User: My target is an anaerobic benzoate catabolism transcriptional regulator from Bacillus, possibly just one domain.

Target sequence: MASKEFGLYIKILREEKGFHSQRALSSKIGVSNATIARIERGETSASYETLCKMADVFSIDYRDLVDKQDSFEEPKEMTLHEKLKMLNEGQLRKINQLLDELLKGK

Starting nanobody: QLQLVESGGGLVQAGGSMRLSCAASRNIRRFLMGWHRQAPGKQRELVAKILGDVSQYADSVKGRFTISRDNTKNTVYLQMNSLKVEDTAVYYCAADRPSDDETYWGQGTQVTVSS

Predicted complex (target, then binder):
């Protein structure tokens, strides 16, 4: 979910845009300093509303920030069971055929 | 493991331009990429860094150097313009991923600016 890489990205972006402290940004966009601090430390993801407010004061497209947050967050690693639930019947048949081959060689 | 290979260094006259490249052995999307330099008898110093599409520069190179990246080639560039003799150094590519707490370094490439 939250990522340290996105947090660092936001810190660098904030500084590049002239907000030399977390409080300077939080005051400008109307969120708590703690909210900015947690985002920059990678402890929480930024909400959609917070991303929009940041994008506005940074004069960038909010969709760029949403995409950056998504691209830096690593997907949760899925268990085998969860992966199998995502497959259609044709895909499951292919996987079962592979398993049959592996078990036969053992 | 991430390997970095610099290229593009050499000899150039003051006022000239040079572009350094750093090719990475795998995807660098989540890495803080940077260029550092070390002049003889001095400590290694940060020149520029980039994460995603945001970048920062040392004051001594602002307006003259530009860091950029091409994620499809896993490559980071340093465009150096208006070069000065003071820019003479070995330039190192570095990669750091905050989640891993590891820094990877290239072998370095010599840049020599003659007057």
């Amino acid at each position: 979910m939250a990522s340290k890489e996105f947090g660092l990205y936001i810190k660098i972006l904030r500084e590049e845009k002239g907000f030399h402290s977390q409080r300077a940004l939080s005051s400008k966009i109307g969120v708590s300093n703690a909210t900015i601090a947690r985002i920059e430390r990678g402890e929480t993801s930024a909400s959609y509303e917070t991303l929009c407010k940041m994008a506005d004061v940074f004069s960038i497209d909010y969709r760029d920030l949403v995409d950056k947050q998504d691209s830096f967050e690593e997907p949760k690693e899925m268990t085998l069971h969860e992966k199998l639930k995502m497959l259609n019947e044709g895909q499951l048949r292919k996987i079962n055929q592979l398993l049959d081959e592996l078990l036969k060689g053992k | 493991q991430l390997q970095l290979v610099e290229s593009g260094g050499g000899l150039v006259q003051a006022g000239g331009s040079m572009r350094l490249s750093c090719a990475a052995s795998r995807n660098i999307r989540r890495f803080l990429m940077g260029w550092h330099r070390q002049a003889p008898g001095k400590q290694r110093e940060l020149v520029a860094k980039i994460l995603g599409d945001v970048s920062q520069y040392a004051d001594s190179v602002k307006g003259r150097f530009t860091i950029s990246r091409d994620n499809t080639k896993n490559t980071v560039y340093l465009q150096m313009n208006s070069l000065k003799v003071e820019d003479t150094a070995v330039y190192y590519c570095a990669a750091d991923r905050p989640s891993d707490d590891e820094t990877y370094w290239g072998q370095g490439t010599q840049v020599t600016v003659s007057s």

Where is the site?

Reply: It is mostly helical, with a hydrophobic patch of target Leu8, Tyr9, Ile12, Leu13 and Phe72 bordered by glutamates and lysines. Structures and binding effects here are inferred by computation, not measured. Numbering runs sequentially along each chain, without an antibody scheme.

User: Binder Leu32, in CDR1, rests against target Leu8. What does Leu32Phe do?

Reply: Computed binding goes down. The variant cannot be placed reliably, so its contacts are unknown; the ring may be too bulky.

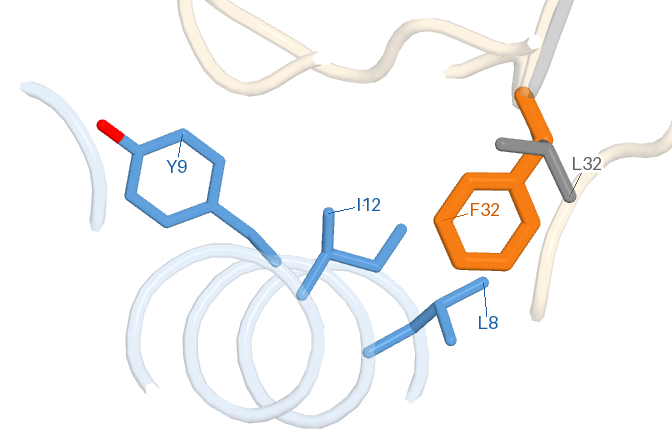
Leu32Phe overlaid on the earlier pose, with the old side chain gray, the new orange, and target Leu8, Tyr9 and Ile12 blue. Dashes in these pictures mark polar contacts in a single prediction; the text follows the consensus of the predictions, so the two can differ.

User: In CDR2, Leu51 touches target Leu8, Tyr9, Ile12 and Phe72, while binder Val54 touches Tyr9, Ile12 and Leu13. What about Leu51Gln with Val54Met?

Reply: This variant is expected to be a weaker binder. Its pose is uncertain, and either burying a polar glutamine or fitting a longer methionine could be responsible.

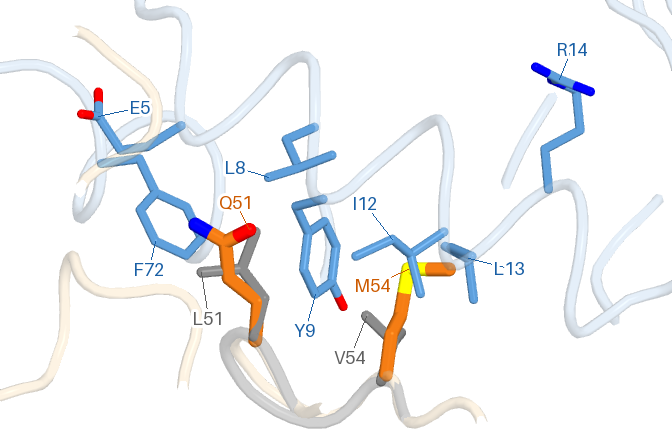
Leu51Gln and Val54Met overlaid on the earlier pose near target Leu8, Tyr9, Ile12 and Leu13.

User: Binder Gln56 contacts target Ile12 and hydrogen-bonds to Glu15. How does Gln56His fare?

Reply: It is less likely to bind, by the model. No dependable pose emerges; histidine may lack glutamine's flexible reach.

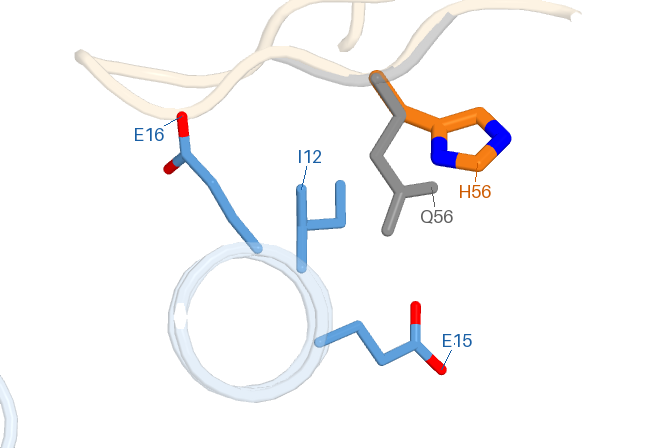
Gln56His overlaid on the earlier pose near target Ile12, Glu15 and Glu16.

User: What about Leu32Ile, where leucine meets target Leu8?

Reply: Computed binding falls. The placement is unclear, but together with the phenylalanine result, this suggests leucine's shape matters beyond its hydrophobicity.

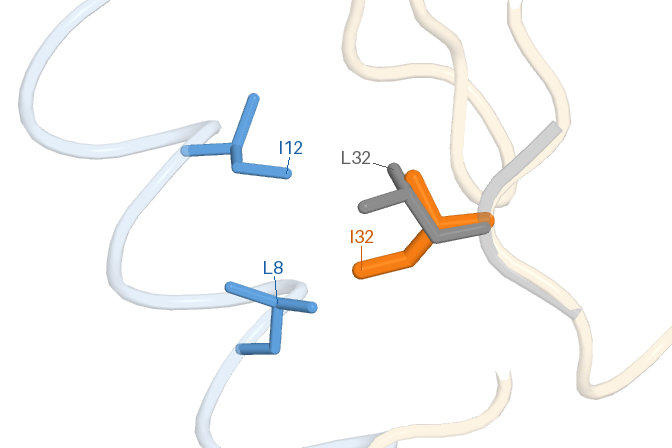
Leu32Ile overlaid on the earlier pose near target Leu8 and Ile12.

User: Gly52, in CDR2, only grazes target Tyr9, Lys68 and Phe72. What happens with Gly52Phe?

Reply: A weaker binder is expected. Its contacts are unresolved, though there may be too little room for a ring.

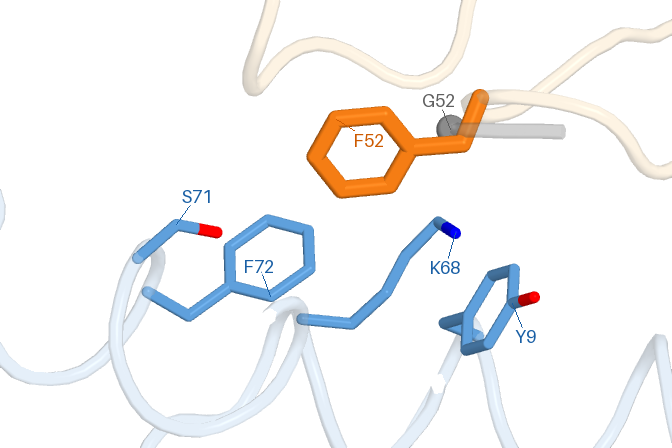
Gly52Phe with target Tyr9, Lys68, Ser71 and Phe72.

User: And Leu51Ile, at the leucine lying among target Leu8, Tyr9, Ile12 and Phe72?

Reply: Computed binding goes up, making this the best design so far. Ile51 keeps target Leu8, Tyr9 and Phe72 and trades Ile12 for Glu5. Branching nearer the backbone may fit better while keeping the position hydrophobic.

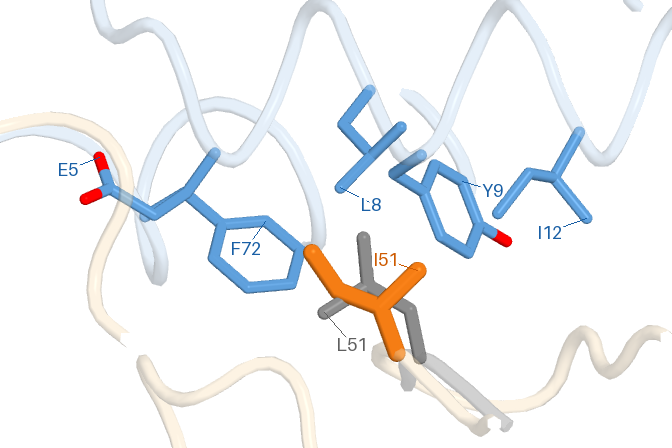
Leu51Ile with target Glu5, Leu8, Tyr9, Ile12 and Phe72.

User: With Ile51 making those contacts and Gly52 skimming target Tyr9 and Phe72, what do Ile51Trp and Gly52Ile do?

Reply: Computed binding drops sharply. There is no trustworthy pose; enlarging two neighbors probably crowds the patch, though their effects cannot be separated.

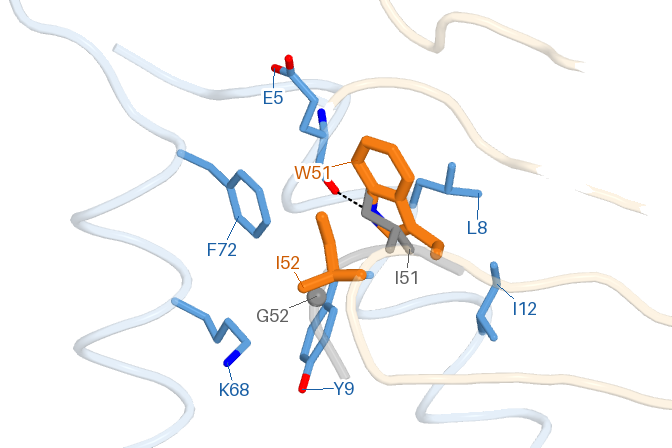
Ile51Trp and Gly52Ile with target Leu8, Tyr9, Lys68 and Phe72.

User: Ser99, in CDR3, hydrogen-bonds to target Glu5 through both backbone and side chain. What about Ser99Arg?

Reply: By the model, it is less likely to bind. The pose is unsettled, but giving up serine's hydrogen bonds is a plausible cost.

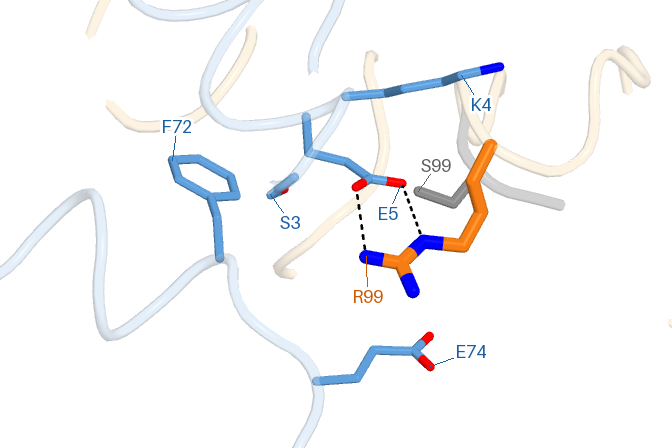
Ser99Arg with target Lys4, Glu5, Phe72 and Glu74.

User: Binder Val54 sits against target Tyr9, Ile12 and Leu13. How does Val54Ala fare?

Reply: It is expected to be a much stronger binder, and the swap joins Leu51Ile in the best design so far. Ala54 keeps the same partners, binder Ile51 reaches target Ile12, and binder Ser55 gains backbone and side-chain hydrogen bonds to target Glu16. The smaller residue probably lets CDR2 settle closer.

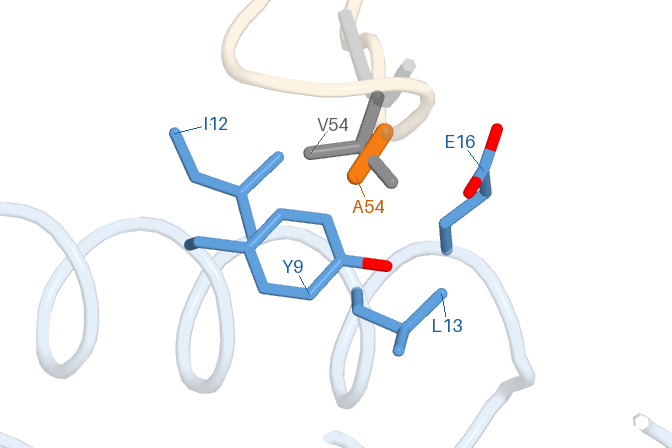
Val54Ala with target Tyr9, Ile12, Leu13 and Glu16.

User: Binder Ser99 still hydrogen-bonds to target Glu5. What does Ser99Arg do on this background?

Reply: Computed binding goes down. Arg99 forms salt bridges with target Glu5 and Glu74, and binder Pro98 gains contact with Leu8. However, Ser99's hydrogen bonds disappear, as does binder Ser55's backbone bond to target Glu16, and these losses may outweigh the new charge pairing.

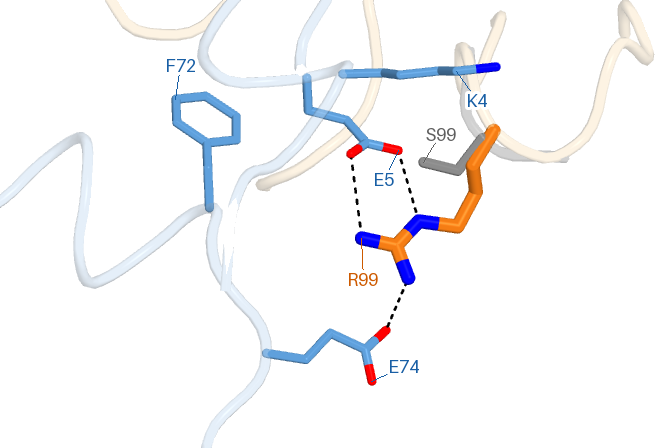
Ser99Arg beside target Lys4, Glu5, Phe72 and Glu74.

User: What about Asp96Thr with Ser99Arg? In CDR3, Asp96 has no consistent target contact, while Ser99 bonds to target Glu5.

Reply: The pair is more likely to bind, by the model, and both swaps enter the best design so far. Thr96 has no steady partner, and Arg99 only brushes target Lys4, Glu5 and Glu74. Binder Arg29 gains a hydrogen bond to target Ser71, Arg30 trades packing on Phe72 for a bond to its backbone, and Pro98 meets Leu8. Binder Ser55's backbone bond and Arg97's contact with target Glu5 are lost.

These contacts don't clearly explain the gain. Since Ser99Arg alone did worse, Asp96Thr helps at least alongside it, perhaps by removing a negative charge near an acidic surface.

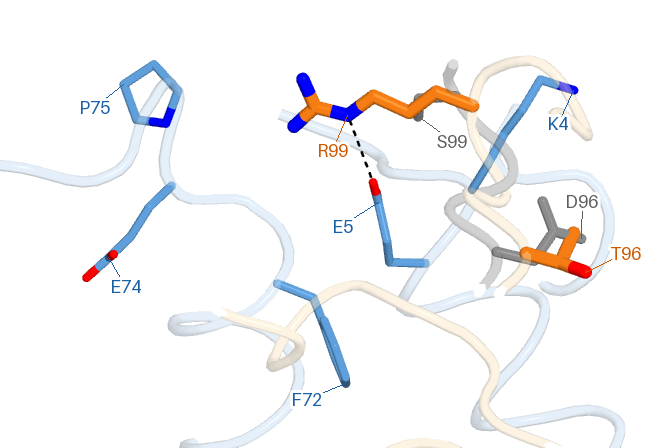
Asp96Thr and Ser99Arg with target Lys4, Glu5, Phe72 and Glu74.

User: Binder Asp53 hydrogen-bonds to target Tyr9 and forms a salt bridge with Lys68; binder Gln56 meets Ile12 and Glu15. What do Asp53Gln and Gln56Lys do?

Reply: A far weaker binder is expected. No reliable pose shows why, but losing the salt bridge, disturbing glutamine's hydrogen bond, or both could account for it.

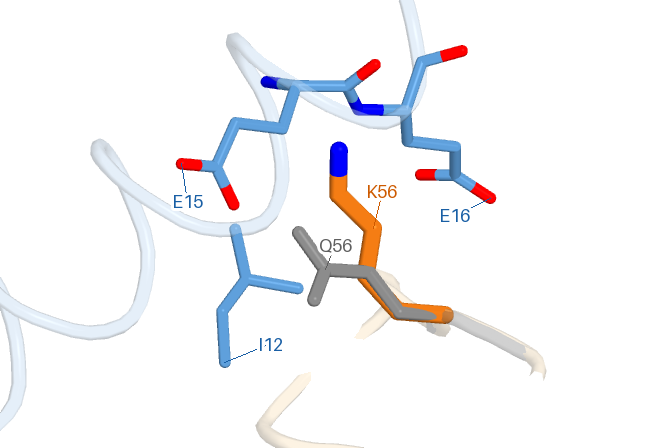
Gln56Lys overlaid on the earlier pose near target Ile12, Glu15 and Glu16.

User: Binder Ser55 hydrogen-bonds to target Glu16, and Arg99 lightly touches target Lys4, Glu5 and Glu74. What about Ser55Gly with Arg99Ser?

Reply: Computed binding goes down steeply. The contacts are uncertain. Glycine removes the hydroxyl that bonds to Glu16 and may loosen CDR2, but losing arginine's charge could also contribute.

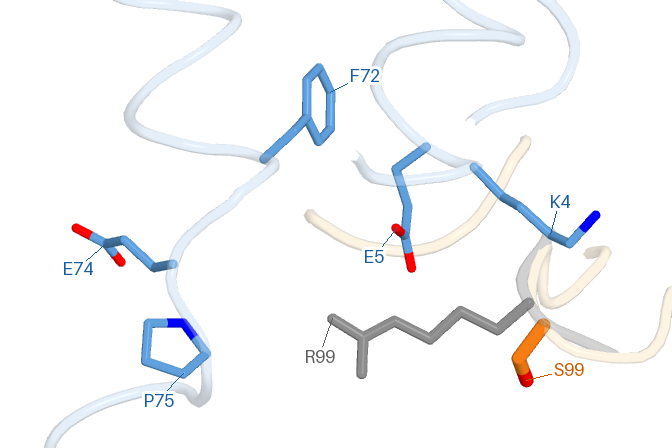
Arg99Ser overlaid on the earlier pose near target Lys4, Glu5 and Glu74.

User: And Ala54His, where alanine nestles against target Tyr9, Ile12 and Leu13?

Reply: The model makes it much less likely to bind. It has no clear placement, but alanine outperforming both valine and histidine suggests a tight space.

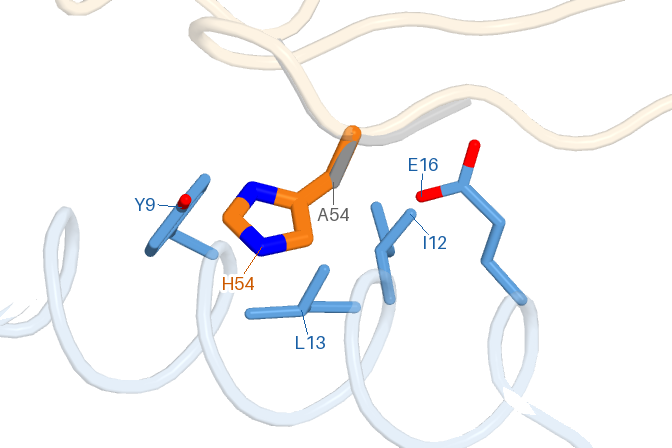
Ala54His overlaid on the earlier pose near target Tyr9, Ile12 and Leu13.

User: Binder Gly52 scarcely reaches target Tyr9, Lys68 and Phe72. What does Gly52Val do?

Reply: Computed binding falls a long way. Val52 packs against those residues and binder Arg30 against Phe72, while binder Ile51 loses target Glu5. The added packing may come at the price of straining a loop shape that suits glycine.

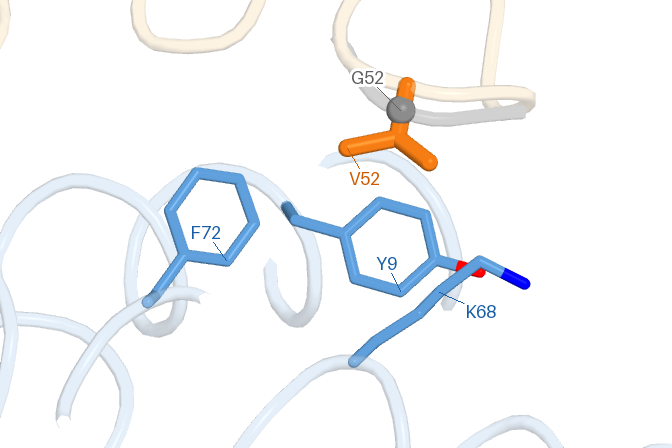
Gly52Val with target Tyr9, Lys68 and Phe72.

User: Arg30, in CDR1, touches target Glu5 and hydrogen-bonds to the backbone of Ser71, Phe72 and Glu74. What about Arg30Ile, with Gly52Trp at that same lightly touching glycine?

Reply: This is expected to be a weaker binder. Ile30 touches only target Phe72, Trp52 lies against Tyr9, Lys68 and Phe72, and binder Arg97 gains a salt bridge with target Glu5. Losing arginine's hydrogen bonds or glycine's flexibility may cost more than these contacts return.

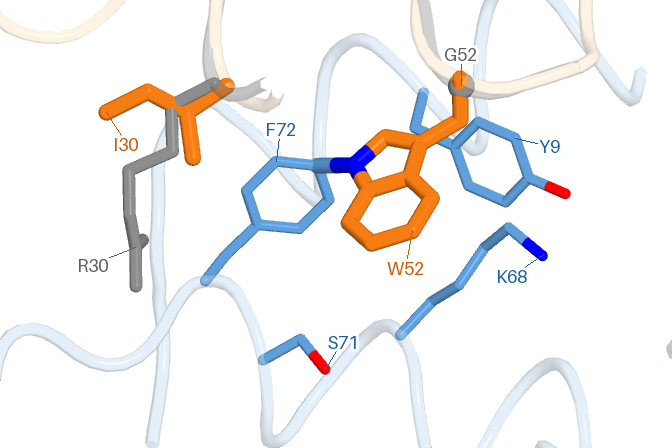
Arg30Ile and Gly52Trp near target Tyr9, Lys68, Ser71 and Phe72, with the old binder overlaid on the new pose.

User: Which design is best overall?

Reply: The one carrying Leu51Ile, Val54Ala, Asp96Thr and Ser99Arg. It is expected to be a much stronger binder than the start, and its interface is predicted with confidence.

Its sequence: QLQLVESGGGLVQAGGSMRLSCAASRNIRRFLMGWHRQAPGKQRELVAKIIGDASQYADSVKGRFTISRDNTKNTVYLQMNSLKVEDTAVYYCAATRPRDDETYWGQGTQVTVSS

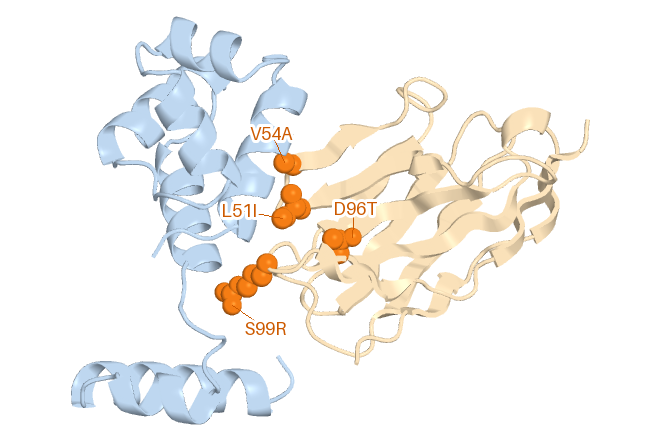
The whole final complex, with the target pale blue, the binder pale orange and the changed side chains as orange spheres.

User: What does this target want from a binder?

Reply: The predictions favor compact hydrophobic side chains over target Leu8, Tyr9, Ile12 and Leu13: binder Ile51 and a small Ala54, supported by Leu32 and Pro98. Around them, they favor polar partners: binder Asp53 for target Tyr9 and Lys68, Ser55 for Glu16, Gln56 for Glu15, and Arg29 and Arg30 for the backbone around Ser71. In CDR3, they favor Thr96 and Arg99 together, but not Arg99 alone.

They argue against replacing binder Gly52, enlarging position 54, reshaping Leu32 or giving up the surrounding hydrogen bonds. On this surface, a close fit appears to matter more than added bulk.